Scientist: What surface does this 63-residue minibinder cover on its target, a bacterial VapC family toxin from a type II toxin-antitoxin system?
Target: MRLLLDTVAFIWLVDGNTRLVESARAAITDPANELYLSAASAWEIAIKYELGRLRLRVPPHEYVVEQRRLHRINSLPITEESTLQVGKLPGLHRDPFDRILVAQAIVEGLTIVTSDRLVSMYPVRVIW
Starting binder: SRRRARLEAIYFRQFRRFLRDNGLSVKSPAVRELLREMMRSALGDDDDDEVDEIFDAVMRALS

A model of the two together, with the target as the first chain:
């Protein structure tokens, strides 16, 4: 499978937080699966850190790049095609970061790793 | 206000980097709407009029 981690799943993975449930952790650690982190998640981390809403032990660039490398997670850039897809989504979910991830998953054929049940209302595969 | 100027500087820098890293242009209405929604979510329940004023100032600076 090709897995797109949401921001919170990535943070919990990095922290070793048990709120990342065993089934999600098993999927992430399976060497047959390819892992992706959206540029939107990287931006969310950077901006929340600058606004004082997210604490990190190192600056956001260092945090994201190093932890992606350590966990073998690929960066997923946002294309204009994915951006246009966001506008086509029904208003079922209000969080634009989750809507961006849904759009990327539709366009690029990815499975989203998220605890958010509202994401499954879109035509995307979700694991947790 | 000093808060508004600080937010404009943060978002200008972060959006400029984001656009460059992803090969996106603020000339695209879809891209502008994406950036607006990202700002609204990151600022939470701040005054929507103030958020829109900050956003418009940042878009003018990026143009």
């Amino acid at each position: 499978m090709r897995l797109l981690l949401d921001t919170v799943a990535f943070i919990w993975l990095v922290d070793g937080n048990t709120r990342l449930v065993e089934s999600a952790r098993a999927a992430i650690t399976d060497p047959a699966n390819e892992l992706y982190l959206s540029a939107a998640s990287a931006w969310e981390i950077a901006i929340k850190y600058e606004l004082g809403r997210l604490r990190l032990r190192v600056p956001p660039h260092e945090y994201v790049v190093e932890q992606r490398r350590l966990h073998r997670i690929n960066s997923l850039p946002i294309t204009e095609e994915s951006t246009l897809q966001v506008g086509k989504l029904p208003g079922l979910h209000r969080d634009p970061f989750d809507r961006i991830l849904v759009a990327q998953a539709i366009v690029e054929g990815l499975t989203i790793v998220t605890s958010d049940r509202l994401v499954s209302m879109y035509p995307v595969r979700v694991i947790w | 206000s000093r808060r508004r100027a600080r937010l404009e500087a943060i978002y200008f820098r972060q959006f400029r980097r984001f656009l460059r890293d992803n090969g996106l242009s603020v000339k695209s209405p879809a891209v502008r709407e994406l950036l607006r929604e990202m700002m609204r979510s990151a600022l939470g329940d701040d005054d929507d009029d103030e958020v829109d004023e900050i956003f418009d100032a940042v878009m003018r600076a990026l143009s």

Colleague: A largely hydrophobic, helical patch. Binder helix 1 runs across the target's W43, I47 and E50, the following loop lies by T79 and E80, and helix 2 covers T83, P96, F97 and I100. All structures and binding outcomes here come from computation, not measurement.

Scientist: Could S41→A with D47→P boost the binder's affinity?

Colleague: No, predicted binding stays level. In helix 2, A41 keeps serine's contact with the target's P96 and adds F97, while binder loop position 47 has no steady contact either way. The binder's R17 loses its hydrogen bond to target H61. The starting design remains the parent.

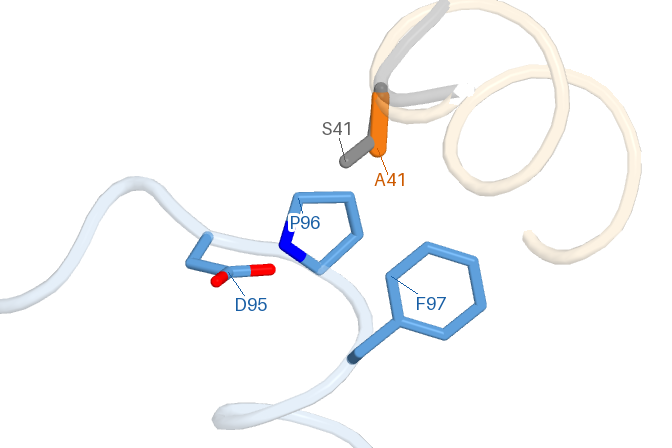
S41→A beside target D95, P96 and F97, with the old side chain gray, the new one orange and target residues blue. The close-ups each come from a single predicted structure, whose polar contacts are dashed; only those that persist from model to model count as bonds in the text.

Scientist: Is the L24→G mutant a stronger or weaker binder than the parent?

Colleague: Much weaker, by prediction. This loop leucine rests against the target's T79 and E80. Glycine loses that packing, and the binder's S28 loses its hydrogen bond to E80, so leucine probably helps seat the whole loop.

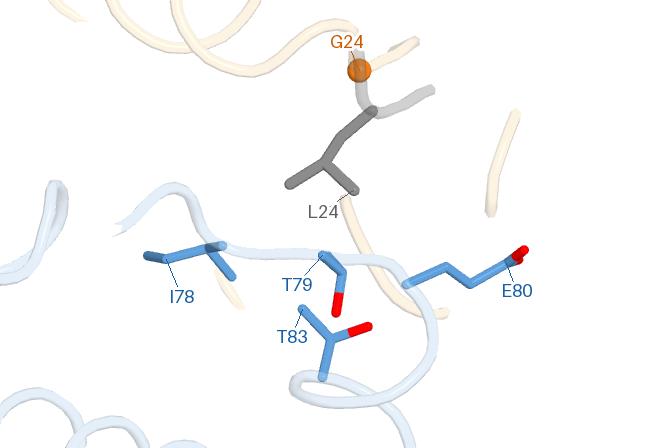
L24→G near target I78, T79, E80 and T83.

Scientist: Does L7→H weaken binding?

Colleague: No, modelled binding looks unaffected. Leucine in helix 1 only grazes the target's L51. Histidine sits more firmly against it, but the R17 bond to target H61 is lost again. The parent stays.

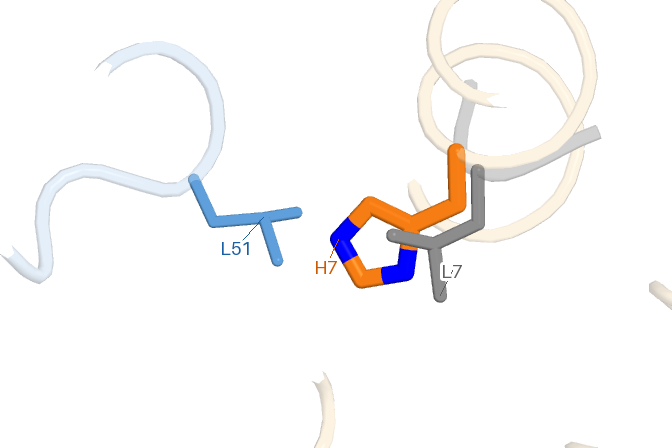
L7→H beside target L51.

Scientist: Does N22→M strengthen or weaken the complex?

Colleague: It is predicted to weaken it greatly. Asparagine in helix 1 hydrogen-bonds to the backbone of target I78. Methionine still touches P77 and I78 and reaches A39, but its side chain cannot donate that bond. The binder's Y11, L24 and A42 also lose contacts, suggesting that asparagine helps align the interface.

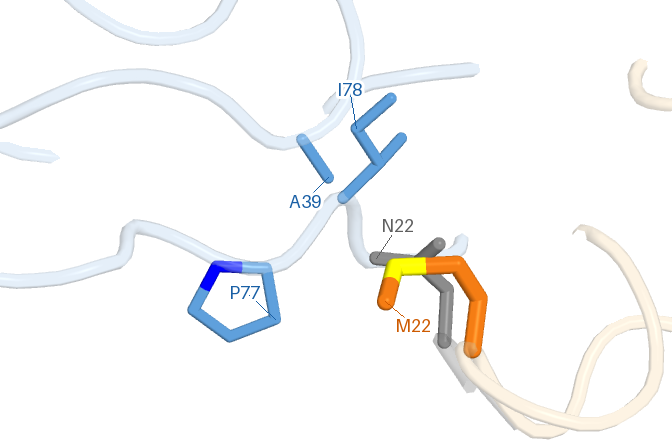
N22→M among target A39, P77 and I78.

Scientist: Could R13→F improve binding?

Colleague: No, it likely reduces it. Arginine in helix 1 forms a salt bridge with the target's E50, whereas phenylalanine finds no lasting partner. Losing the charge pair probably explains the drop.

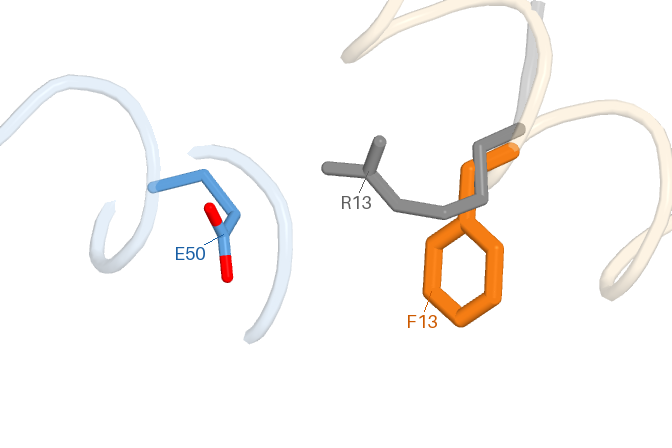
R13→F near target E50.

Scientist: Is A42→L stronger or weaker than the parent?

Colleague: Stronger, in the prediction. Alanine in helix 2 touches the target's I47, and its backbone hydrogen-bonds to R53. Leucine keeps both and extends to W43, K48 and F97, apparently filling hydrophobic space that a methyl group leaves open. Although the binder's Y11 leaves target W43 and R17 leaves H61, this mutant becomes the parent.

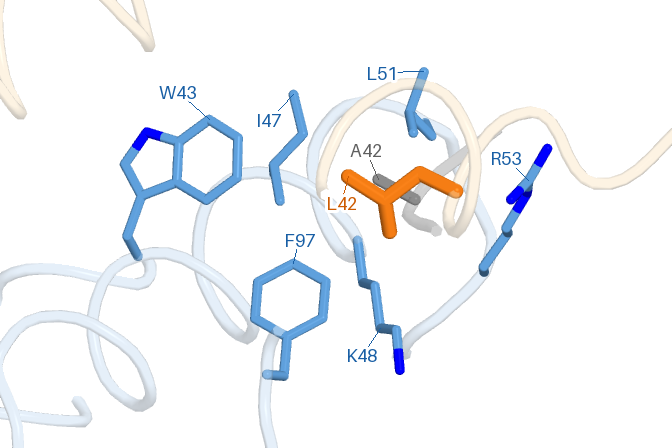
A42→L among target W43, I47, K48, L51, R53 and F97.

Scientist: Does L34→E with E37→N weaken binding?

Colleague: Yes, the predicted loss is large. In helix 2, leucine lies against the target's T83 and I100; glutamate keeps T83 but trades I100 for V86. N37 still touches target P96, as E37 does. Putting a charge in a hydrophobic site is the likelier cause, though the substitutions aren't separated.

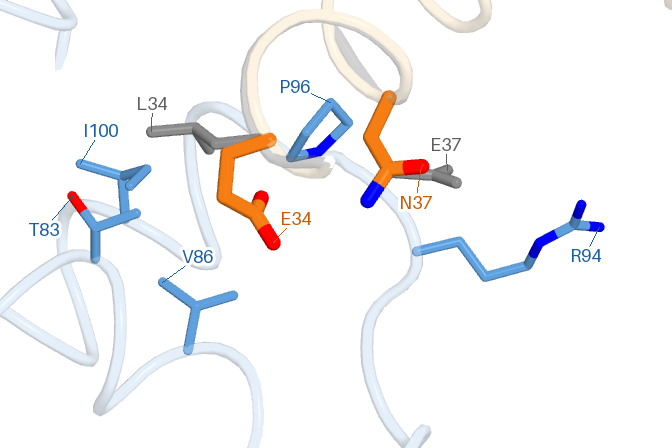
L34→E and E37→N near target T83, V86, R94, P96 and I100.

Scientist: Do Q14→F and G44→P together strengthen or weaken the complex?

Colleague: They are predicted to strengthen it. In helix 1, phenylalanine gives up glutamine's hydrogen bond to target E50 but keeps the backbone bond to W43, and lies against W43, A46, I47 and E50. In the loop, P44 just brushes target R53, where glycine has no steady contact. The ring may bury more hydrophobic surface and proline may stiffen the loop, so neither gets sole credit. Both join L42 in the new parent.

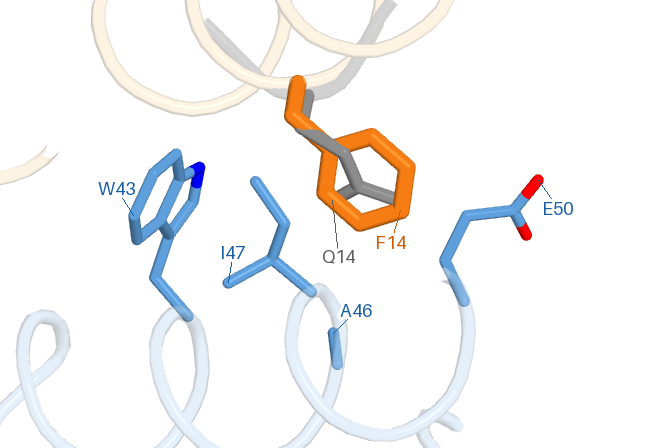
Q14→F against target W43, A46, I47 and E50.

Scientist: Could R60→E raise affinity?

Colleague: No, it likely stays level. Neither side chain at this helix 3 position engages the target, which may be why reversing the charge matters so little. The parent keeps arginine.

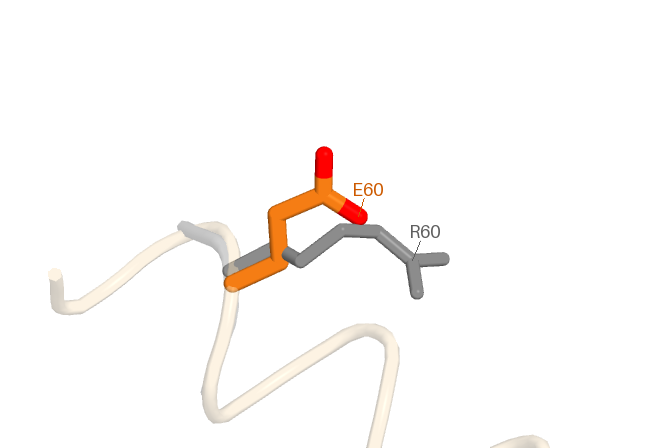
R60→E, with no target residue close enough to draw.

Scientist: Is the mutant with A30→S and S41→A stronger or weaker?

Colleague: Neither, it is modelled about on par with the parent. In helix 2, S30 keeps alanine's contacts with target T83 and L84 and hydrogen-bonds to T83, while the binder's L34 slips off T83. A41 touches target P96 just as serine does. The gain and loss may cancel, and neither substitution is kept.

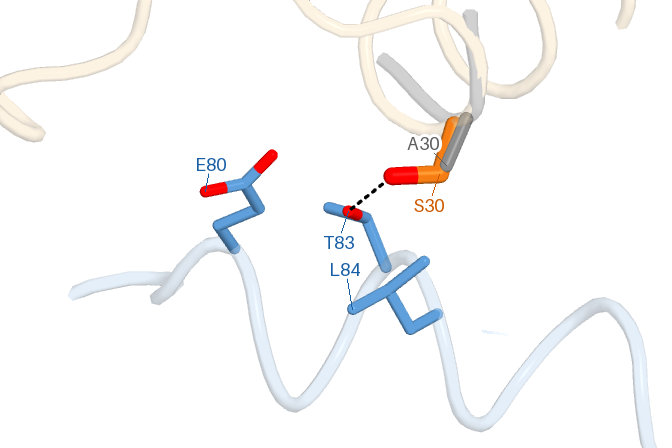
A30→S near target E80, T83 and L84.

Scientist: Does M38→L weaken binding?

Colleague: No, predicted binding looks unaffected. Both side chains reach from helix 2 to the target's W43, P96 and F97, so either hydrophobic shape seems to fit. The binder's I10 picks up target L51 while A30 loses T83. The parent retains methionine.

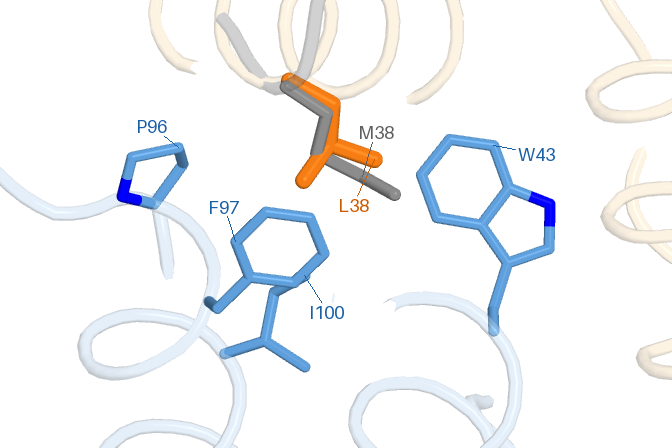
M38→L among target W43, P96, F97 and I100.

Scientist: Does E37→D with D47→P strengthen or weaken the complex?

Colleague: Neither, according to the prediction. The shorter aspartate still touches the target's P96, and binder position 47 remains uninvolved. With contacts essentially preserved, the parent stands.

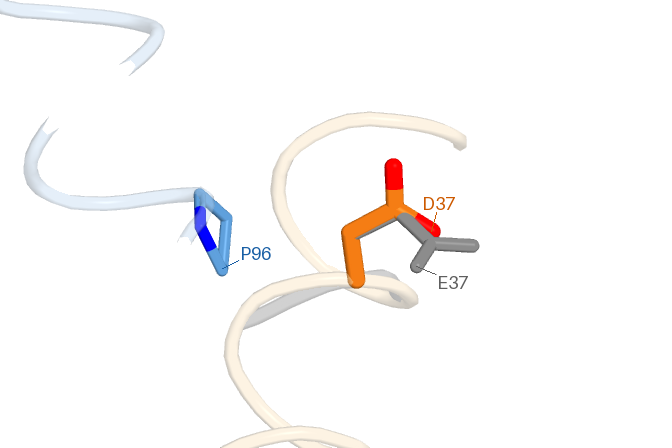
E37→D beside target P96.

Scientist: Could F15→Y with L34→N boost binding?

Colleague: No, it likely reduces it sharply. Tyrosine in helix 1 keeps phenylalanine's contact with target W43. N34 hydrogen-bonds to the backbone of target T83 and touches V86, but abandons I100. As with glutamate, a polar residue at 34 seems a poor substitute for hydrophobic packing, although tyrosine's hydroxyl could also contribute.

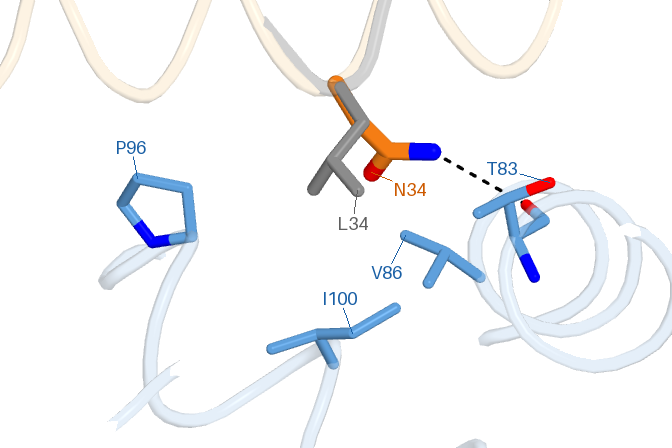
L34→N near target T83, V86, P96 and I100.

Scientist: Is A5→E with M38→L stronger or weaker than the parent?

Colleague: About on par, as computed. Position 5 in helix 1 has no steady target contact before or after. L38 keeps methionine's partners and also reaches target I100, without evident benefit, so neither change is adopted.

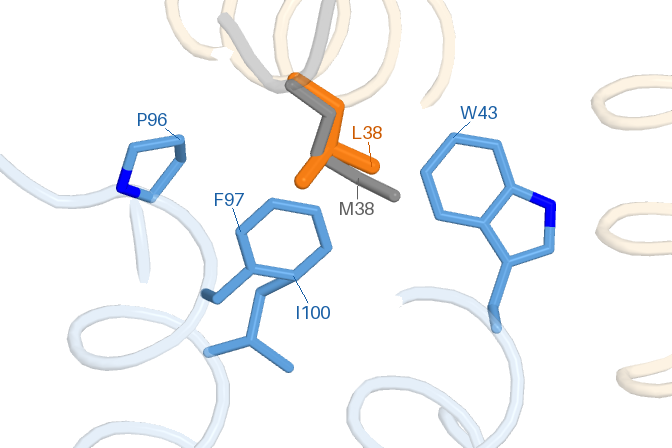
M38→L near target W43, P96, F97 and I100, in the mutant also carrying A5→E.

Scientist: Does M38→L with S63→Q weaken binding?

Colleague: No, it is expected to hold steady. L38 again meets the target's W43, P96 and F97, and the binder's terminal residue stays out of the interface as serine or glutamine. The parent is unchanged.

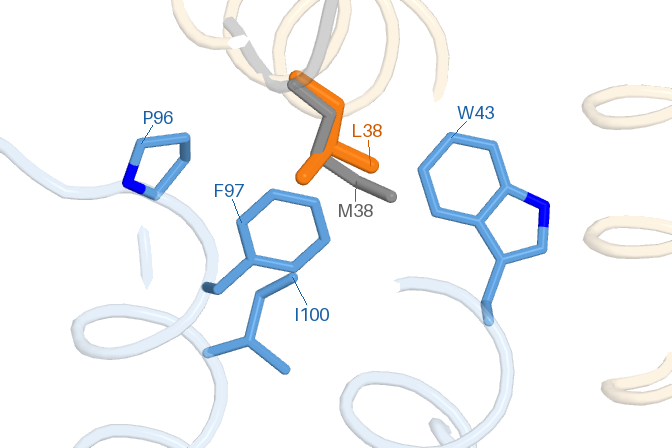
M38→L near target W43, P96, F97 and I100, in the mutant also carrying S63→Q.

Scientist: Does L24→M strengthen or weaken the complex?

Colleague: It weakens the modelled complex. The parent's leucine spans target I78, T79 and E80, but methionine keeps only I78. The binder's S28 loses its bond to E80, and A30 leaves target T83 and L84. Given the glycine result too, this loop seems to need leucine's branched shape as well as its hydrophobicity.

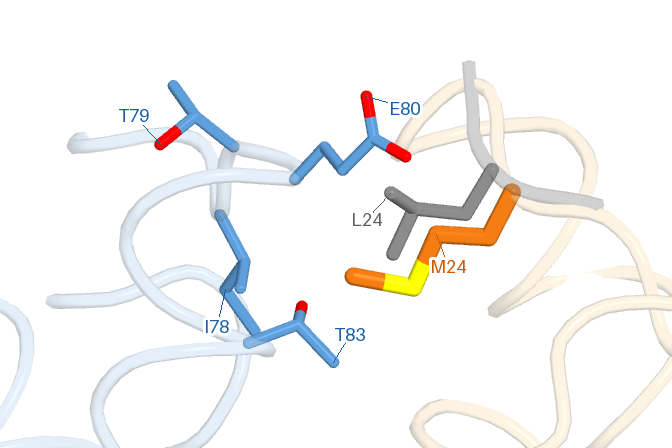
L24→M near target I78, T79, E80 and T83.

Scientist: Which design comes out best overall?

Colleague: The one carrying Q14→F, A42→L and G44→P. Its predicted binding is far better than the starting design's, and its interface is modelled with confidence.
Final binder: SRRRARLEAIYFRFFRRFLRDNGLSVKSPAVRELLREMMRSLLPDDDDDEVDEIFDAVMRALS

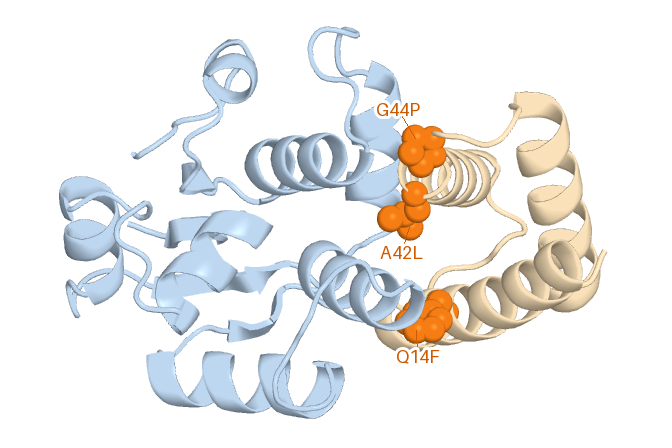
The final complex, with the target pale blue, the binder pale orange and side chains that differ from the start as orange spheres.

Scientist: So what does this target want from a binder?

Colleague: The predictions favor substantial hydrophobic side chains around the target's W43, I47 and F97. The binder supplies leucine at 42, methionine or leucine at 38, and phenylalanines at 15, 18 and 14, the last assessed only alongside P44. They also favor leucine at 34 against target T83 and I100, and leucine at 24 across I78 to E80.

Particular polar partners appear to matter too: binder R13 for target E50, N22 for the I78 backbone, and perhaps S28 for E80. Avoid making 13 or 22 hydrophobic, putting glycine or methionine at 24, and probably any polar residue at 34. The substitutions tried at binder positions 5, 7, 30, 37, 41, 47, 60 and 63 leave predicted binding about level, except that E37→N appears only in a much weaker pair with L34→E. An added contact or hydrogen bond is not enough by itself; the favored designs extend hydrophobic packing while keeping those polar anchors.